The target was the bacterial electron transport complex subunit RsxB.

Target sequence: MSRKNKGKNKVTVYPDWCKGCGICVEFCPGKVLGLSLEGKAVVEREEDCIRCGFCELHCPDFAIVVSDKEPMENGLSEKDAETAPPKKKAGKGA

Starting antibody Fv, numbered sequentially along each chain: VH: QVQLQQSGPRLVRPSQTLSLTCAISGDSVNKDFSIWSWIRQSPSRGLEWLGRTLYFGYWSNKYAVSVESRITVNPDTSRNQFTLQLNSVTPEDTALYYCARRHLDYSSGVYFDYWGQGTLVTVSS VL: QSALTQPASVSGSPGQSITISCTGTSSDVRGLKYVHWYQQHPDKAPKVLLYEVSKRASGVSSRFSGSKSGNTASLTISGLQAEDQADYHCQSRGRNNNLVFGGGTKLTVL

This is the structural model for those sequences.
């Protein structure tokens, strides 16, 4: 896994879908994910995500999406966790 | 099929280090998605998870808060085994010690599917 | 004290049904959706019975069933048999993703 992807990723967890298995937290190489007080996955260290693909592929609840982070230069994006989830294929390992 | 074979001393003196070994057959200690754990059992505390090691591109360790300052779990790929070291033991560390595996598969949850035979370790002078 | 509370013992006669509870009683335990149950006979390692509250492991009799309500998970054994006499442990996750076990329940078949 390459570290050249750090700082380029937006990590989104949908808490209403997450049932709290904790697997994404155990395997995350950058320790990006932790558990909330409600026992659900939360993003703690987004800048350390290397986009390894594990959490998207192995989340049994399909509650995690990793996307490209918007550039910060000359424009502020007001797209936060409040927006509807981006449309994205949920993947399983083949 | 996976088998876990434990070895190590059964009597340890207070303040010394408890060391146990778990040898693996039918799997590899550095296999992706396998999680190698130590658990102990005593009448007063029941089953108590102590910590684990796993490999996913790199080694990752996690320990229970109650023993975090004293515990190390070490994988050994050349011998296909993993060890428990628990420093500065007291009689409260007397327990039946198990190694165990959890494995992520595509069908369902991650529970302890294979256990070693158990090693009763007594801490006394 | 365990973050998951189980009764210390339960008893029943052959043919009866019994239920063993597992209640999250600490701020270190959240969401019992991924509760697992283990059976442990004397001098043996634990063996998984149920995972994810209600799913039976391979080869486990349908006499074993599980449910959850609020912070309490339940293991129900119907049609008790002598070989069901064992210790039963629930297991979940704590707030720091540590694994936690209940204190265990000794089932006696009368």
């Amino acid at each position: 896994m390459s570290r050249k992807n750090k700082g380029k990723n937006k990590v989104t967890v949908y808490p209403d879908w997450c049932k709290g298995c904790g697997i994404c937290v155990e395997f995350c190489p950058g320790k990006v994910l932790g558990l909330s007080l409600e026992g659900k996955a939360v993003v703690e260290r987004e800048e350390d995500c290397i986009r390894c693909g594990f959490c998207e592929l192995h989340c049994p609840d399909f509650a995690i999406v990793v996307s490209d982070k918007e550039p910060m230069e000359n424009g502020l994006s007001e797209k936060d966790a409040e927006t509807a989830p981006p449309k994205k294929k949920a993947g399983k390992g083949a | 099929q996976v088998q876990l074979q434990q070895s190590g001393p059964r009597l340890v003196r207070p303040s010394q280090t408890l060391s146990l070994t778990c040898a693996i057959s039918g799997d590899s200690v550095n296999k992706d998605f396998s999680i190698w754990s130590w658990i102990r059992q005593s009448p007063s505390r029941g089953l108590e998870w102590l910590g684990r090691t796993l490999y996913f591109g790199y080694w990752s360790n996690k320990y229970a808060v109650s023993v975090e300052s004293r515990i190390t779990v070490n994988p050994d790929t050349s011998r296909n085994q993993f060890t428990l070291q628990l420093n500065s033991v007291t009689p409260e560390d007397t327990a039946l010690y198990y190694c165990a595996r959890r494995h992520l598969d595509y069908s369902s949850g991650v529970y302890f599917d294979y256990w070693g035979q158990g090693t009763l370790v007594t801490v006394s002078s | 004290q365990s973050a998951l509370t189980q009764p210390a013992s339960v008893s029943g006669s052959p043919g009866q049904s019994i239920t063993i509870s597992c209640t999250g009683t600490s701020s270190d335990v959240r969401g019992l959706k991924y509760v697992h149950w283990y059976q442990q006979h004397p001098d043996k390692a634990p063996k998984v019975l149920l995972y994810e509250v209600s799913k039976r492991a391979s080869g486990v009799s349908s006499r074993f069933s599980g449910s959850k309500s609020g912070n309490t998970a339940s293991l129900t054994i119907s049609g008790l048999q002598a070989e069901d006499q064992a210790d039963y442990h629930c297991q979940s996750r704590g707030r720091n993703n540590n694994l936690v076990f209940g204190g265990g329940t000794k089932l006696t078949v009368l």

Nothing here was measured: the structures and the binding outcomes are all predictions.

## Mutant 1: heavy I35Y/light R30H

We begin with heavy I35Y/light R30H. Heavy I35 lay against target F27, and light R30 against target E38 and G39. Predicted affinity fell far below that of the start, which remained the running best. No reliable pose emerged. Tyrosine may have been too bulky beside target F27, but the two mutations could not be judged separately.

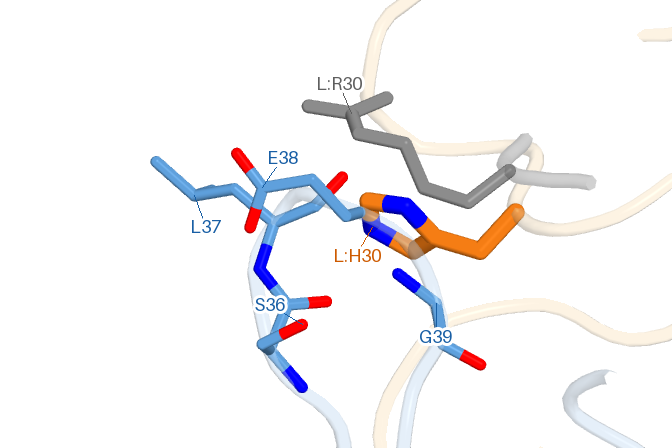
Light R30H laid onto the earlier pose near target S36, L37, E38 and G39, with the old side chain gray, the new one orange and the target blue. Each close-up shows one of several predicted models, with close polar atoms joined by dashes; the text follows the consensus of the predictions, so the two can differ.

## Mutant 2: heavy F56L/light G94L

Next came heavy F56L/light G94L. Heavy F56, in CDR-H2, touched target F27 and F54, while light G94 had no lasting contact. The pair was predicted to improve binding and became the running best.

Heavy L56 now met target F27 and P29, and light L94 still had no steady partner. Elsewhere, light R95 gained a hydrogen bond to the backbone of target L37 and light Y34 reached target P60, though heavy Y58 lost its bond to target C28. Replacing a flexible glycine may have steadied CDR-L3, but neither mutation could take the credit alone.

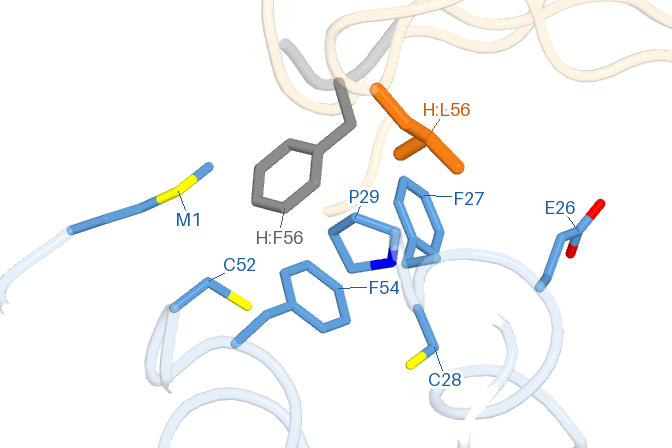
Heavy F56L with target F27, P29, F54 and their neighbours.

## Mutant 3: heavy L56F/light N97G

Now consider heavy L56F/light N97G. Heavy L56 rested on target F27 and P29; light N97 hydrogen-bonded to the backbone of target G22 and touched target L35. This mutant came out far behind in the prediction. Its contacts could not be modelled dependably, but glycine has no side chain, so an anchor in CDR-L3 may have been lost.

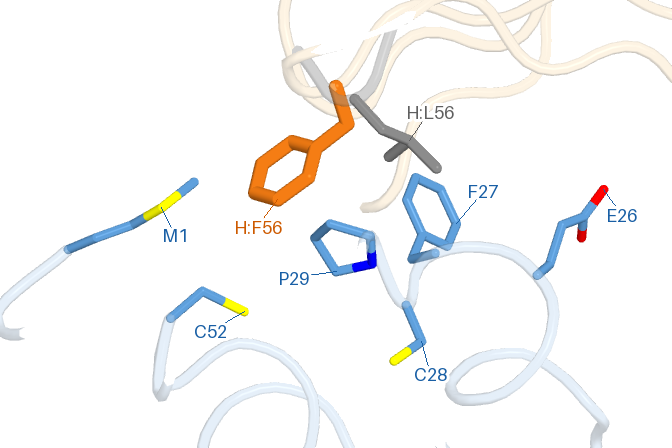
Heavy L56F laid onto the earlier pose, near target residues including F27, P29 and C52.

## Mutant 4: heavy L54P/L104I

Heavy L54P/L104I changed two leucines. Both touched target F27, and heavy L104 also met target F54 and H58. The mutations were predicted to impair binding severely, and no convincing complex formed. Proline restricts the backbone and isoleucine branches close to it, so either could have distorted a loop facing these aromatic rings.

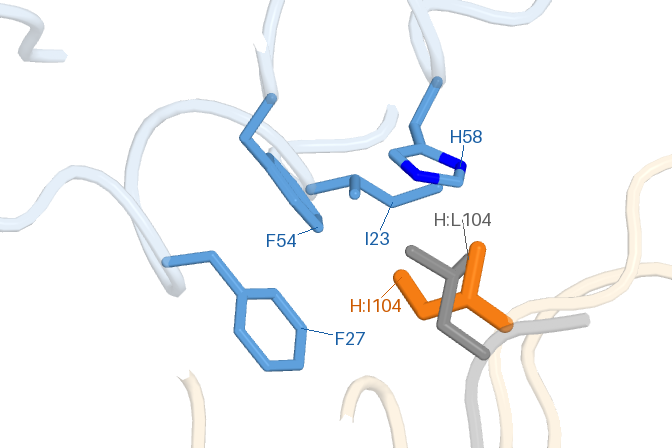
Heavy L104I among target I23, F27, F54 and H58.

## Mutant 5: heavy L56F/V110F

Heavy L56F/V110F introduced two rings, one where leucine met target F27 and P29, the other where valine met target I23. Predicted affinity fell. Heavy F56 lay on target F27 and F54, and heavy F110 on target I23 and F27, but light Y34 lost its contact with target P60 and its hydrogen bond to target D61. The added bulk perhaps nudged the light chain out of position.

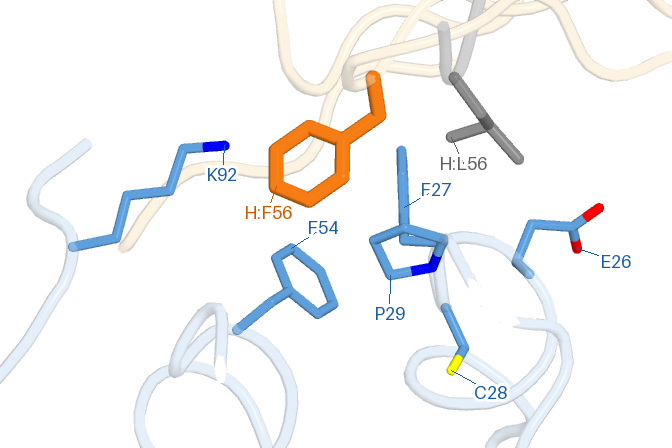
Heavy L56F beside target residues including E26, F27, P29 and F54.

## Mutant 6: light N97L

What about light N97L alone? The asparagine touched target G22 and L35, bonding to the glycine's backbone. Predicted affinity fell steeply, and the model offered no trustworthy pose. Leucine is similar in size but its side chain cannot hydrogen-bond, which suggested that the polar amide mattered here.

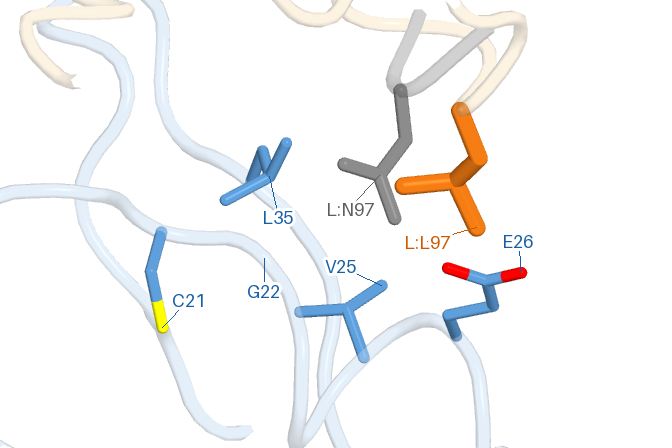
Light N97L with target C21, G22, V25, E26 and L35.

## Mutant 7: heavy L56F/light R95S

Heavy L56F/light R95S replaced the leucine on target F27 and P29 and the arginine bonded to the backbone of target L37. In the prediction, it came out behind the running best. Heavy F56 added contacts with target M1 and F54, but light S95 only grazed target L35, and heavy R52 sat less snugly against target E26. Serine was probably too short to keep the backbone bond, which may have contributed.

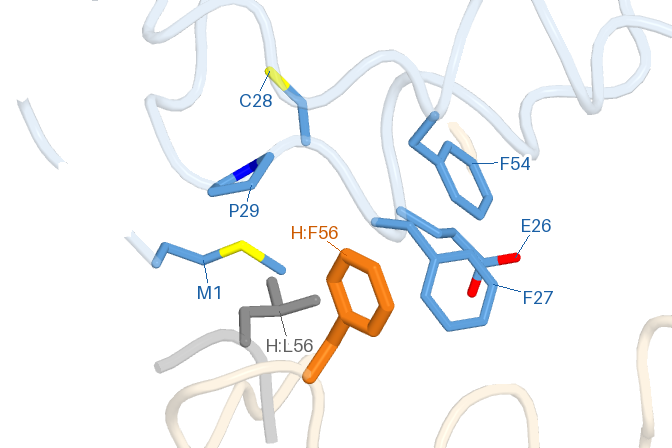
Heavy L56F near target residues including M1, F27, P29 and F54.

## Mutant 8: heavy R52L

Heavy R52L changed a CDR-H2 arginine that lay against target E26 and formed a salt bridge with it. This single mutation was predicted to impair binding greatly. There was no reliable pose to inspect, but the likely reason was simple: leucine offered the glutamate neither a positive charge nor side-chain hydrogen bonds.

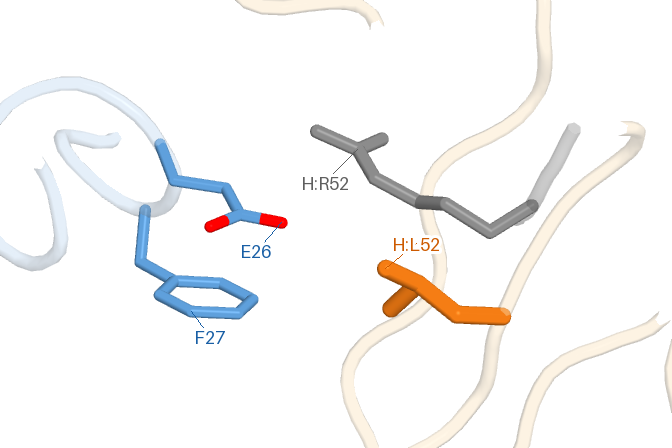
Heavy R52L beside target E26 and F27.

## Mutant 9: heavy L56Q/S108W

In heavy L56Q/S108W, the old leucine touched target F27 and P29, while the serine had no steady partner. The prediction put this mutant behind. Heavy Q56 touched target F27 and hydrogen-bonded to its backbone but left P29, and heavy W108 reached target C59 and P60. Meanwhile light Y34 lost target P60, and light R30 replaced light R95 in bonding to target L37. The new contacts apparently did not repay those given up.

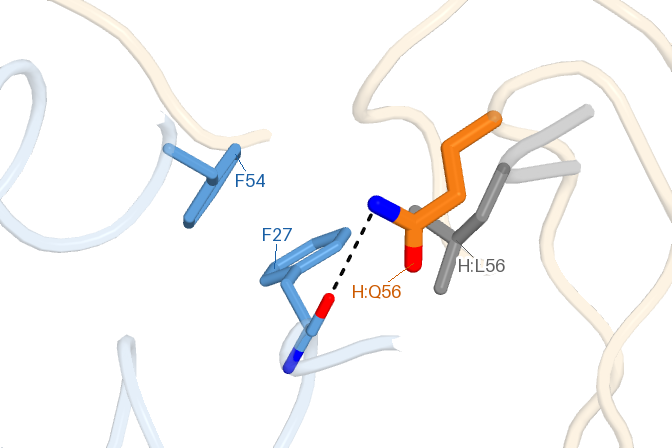
Heavy L56Q with target F27 and F54, the old binder laid onto the new pose.

## Mutant 10: heavy L54R/R102N

Heavy L54R/R102N added one arginine and removed another. Heavy L54 leaned on target F27, and heavy R102 made a salt bridge with target E26. Predicted affinity fell sharply, with no dependable complex to examine. A charge beside a hydrophobic ring, the loss of a partner for the glutamate, or both could have been responsible.

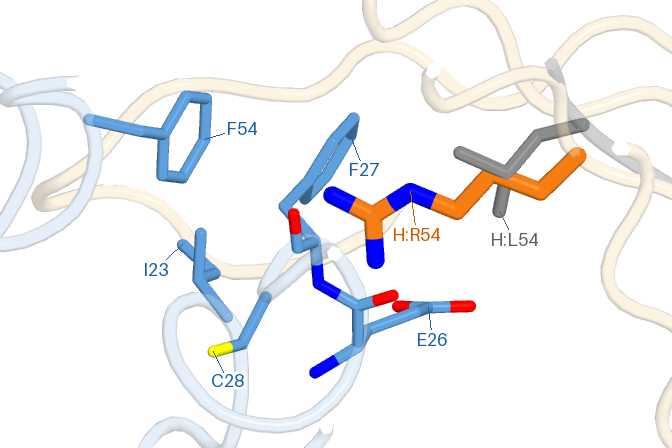
Heavy L54R laid onto the earlier pose, with target I23, E26, F27, C28 and F54.

## Mutant 11: heavy R102Q/light K33I

Heavy R102Q/light K33I changed that same partner of target E26, along with a lysine that touched the like-charged target K19. The pair came out far behind in the prediction and could not be placed with confidence. Any relief from repulsion was plausibly outweighed by losing the salt bridge, although heavy R102 was never changed alone.

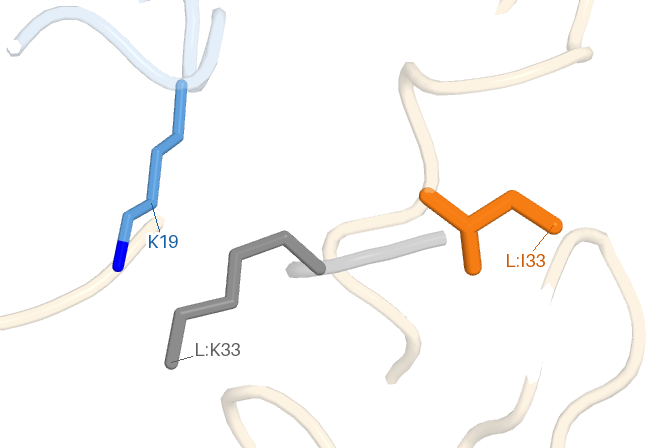
Light K33I laid onto the earlier pose, next to target K19.

## Mutant 12: heavy G57Y/L104S

Take heavy G57Y/L104S. The glycine had no lasting contact, and the leucine sat against target F27, F54 and H58. Predicted affinity rose, and this became the running best.

Heavy Y57 reached target M1, P29, I50 and C52. Heavy S104 still touched target F27 and F54 and now hydrogen-bonded to target H58, which heavy F33 also contacted again. Heavy Y58 lost a bond to the backbone of target P29. The tyrosine may have helped by covering more hydrophobic surface, and the serine by giving histidine a polar partner, but their shares were not separated.

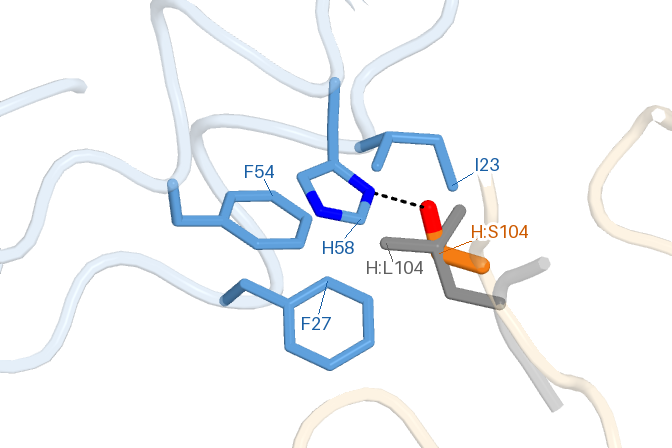
Heavy L104S among target I23, F27, F54 and H58.

## Mutant 13: heavy R52S/light N97S

Heavy R52S/light N97S shortened two polar side chains. The arginine held target E26 by a salt bridge and a backbone hydrogen bond; the asparagine bonded to target G22 and touched L35. Together the mutations were predicted to impair binding badly.

The pose shifted. Light S97 kept the bond to target G22, but heavy S52 scarcely reached target E26 and F27. As with heavy R52L, the missing salt bridge seemed the likeliest cause.

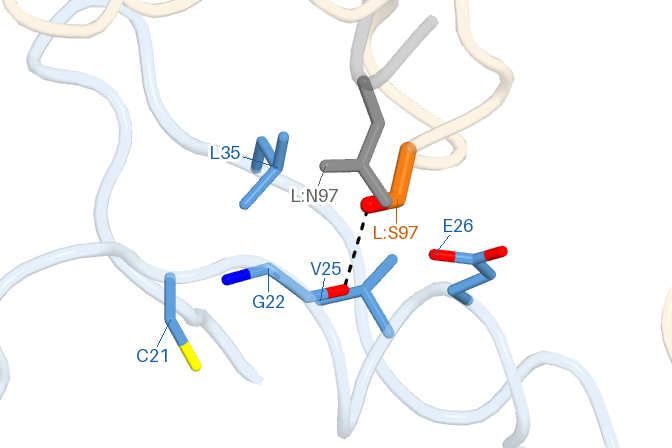
Light N97S with target C21, G22, V25, E26 and L35.

## Mutant 14: heavy L56F

Here heavy L56F came alone, replacing a leucine that by now touched target F27, P29 and F54. It came out ahead in the prediction and became the running best.

The ring kept those partners and added target C52. Heavy Y58 regained its bond to target P29, though light R95 lost its bond to target L37. Phenylalanine probably filled this hydrophobic patch better. Its earlier setbacks may have come from the accompanying mutations, or its benefit may have depended on heavy Y57 and S104.

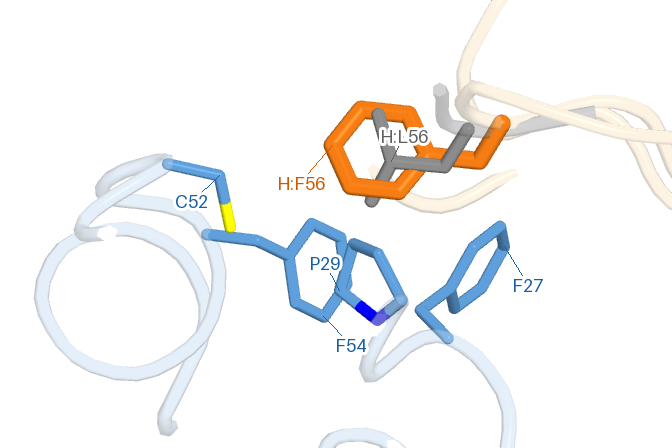
Heavy L56F with target F27, P29, C52 and F54.

## Mutant 15: heavy F33T/Y57I

Heavy F33T/Y57I exchanged two rings for branched side chains. Heavy F33 lay on target F54 and H58, and heavy Y57 on target P29, I50 and C52. Predicted affinity fell a long way. Heavy T33 merely brushed target F27 and H58, heavy I57 met only target M1 and P29, and heavy S104 lost its bond to target H58. The smaller side chains probably could not span the same surface.

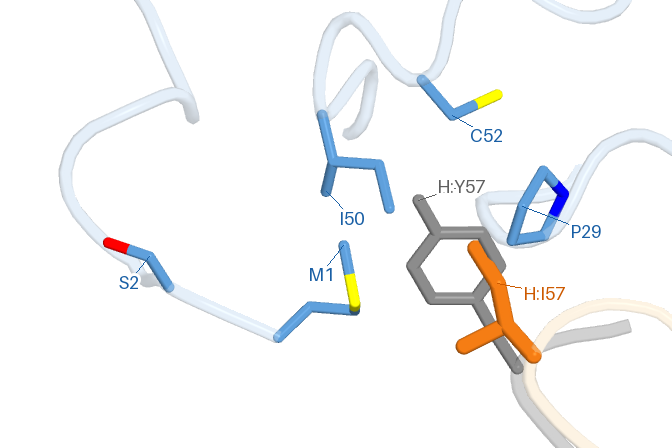
Heavy Y57I near target M1, S2, P29, I50 and C52.

## Mutant 16: heavy I35F/light Y34G

In heavy I35F/light Y34G, the old isoleucine touched target F27, while the tyrosine lay against target K19, C21 and P60 and hydrogen-bonded to D61. The prediction left this mutant far behind the running best. The antibody shifted, with heavy F35 on target E26 and light G34 lacking any steady contact. Crowding on the heavy side, a lost anchor on the light side, or both could have moved it.

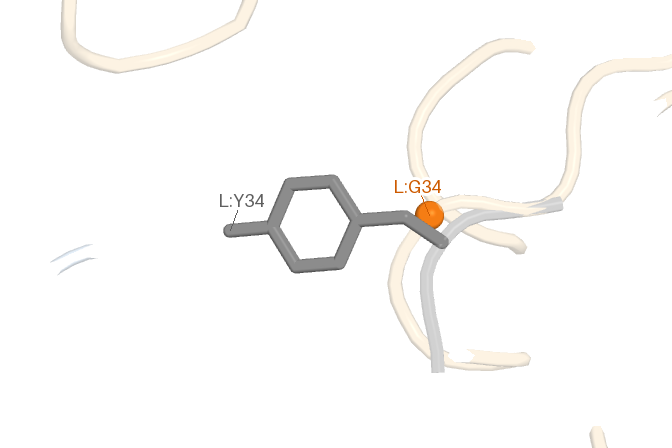
Light Y34G, the old binder laid onto the new pose, with no target residue close enough to draw.

## What the predictions favored

Mutant 14 was the overall best, far ahead of the start in the prediction, with a moderately confident modelled interface. It carried heavy G57Y/L104S and light G94L, with heavy F56 as in the start.

Final sequence: VH: QVQLQQSGPRLVRPSQTLSLTCAISGDSVNKDFSIWSWIRQSPSRGLEWLGRTLYFYYWSNKYAVSVESRITVNPDTSRNQFTLQLNSVTPEDTALYYCARRHSDYSSGVYFDYWGQGTLVTVSS VL: QSALTQPASVSGSPGQSITISCTGTSSDVRGLKYVHWYQQHPDKAPKVLLYEVSKRASGVSSRFSGSKSGNTASLTISGLQAEDQADYHCQSRLRNNNLVFGGGTKLTVL

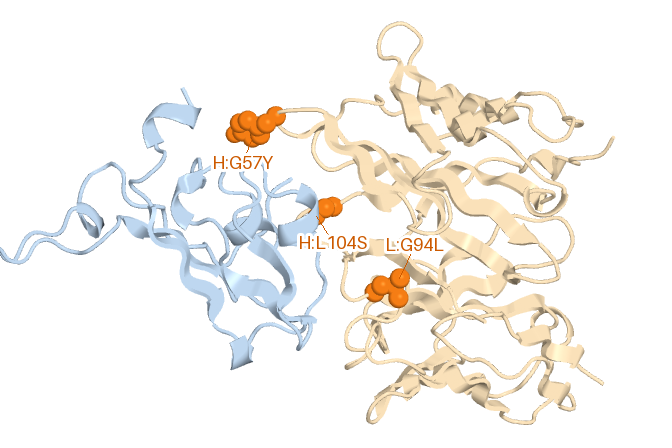
The whole final complex, with the target pale blue, the binder pale orange and the side chains that differ from the start as orange spheres.

So what did this target want? The predictions favored positive charge around target E26, supplied by heavy R52, heavy R102 and light R93, with the clearest evidence for heavy R52. They also favored hydrophobic cover beside it: compact heavy I35, L54 and V110 on the helix bearing target I23 and F27, and aromatic heavy F33, F56 and Y57 across target P29, I50, C52 and F54. Hydrogen bonds completed the interface, from light N97 to the backbone of target G22, light Y34 to target D61, and heavy S104 to target H58.

The predictions argued against removing the charge of heavy R52 or making light N97 hydrophobic. Less directly, since the mutations came in pairs, they also disfavored neutralizing heavy R102, putting rings at heavy 35 or 110, placing proline or arginine at heavy 54, and shrinking heavy F33, heavy Y57 or light Y34.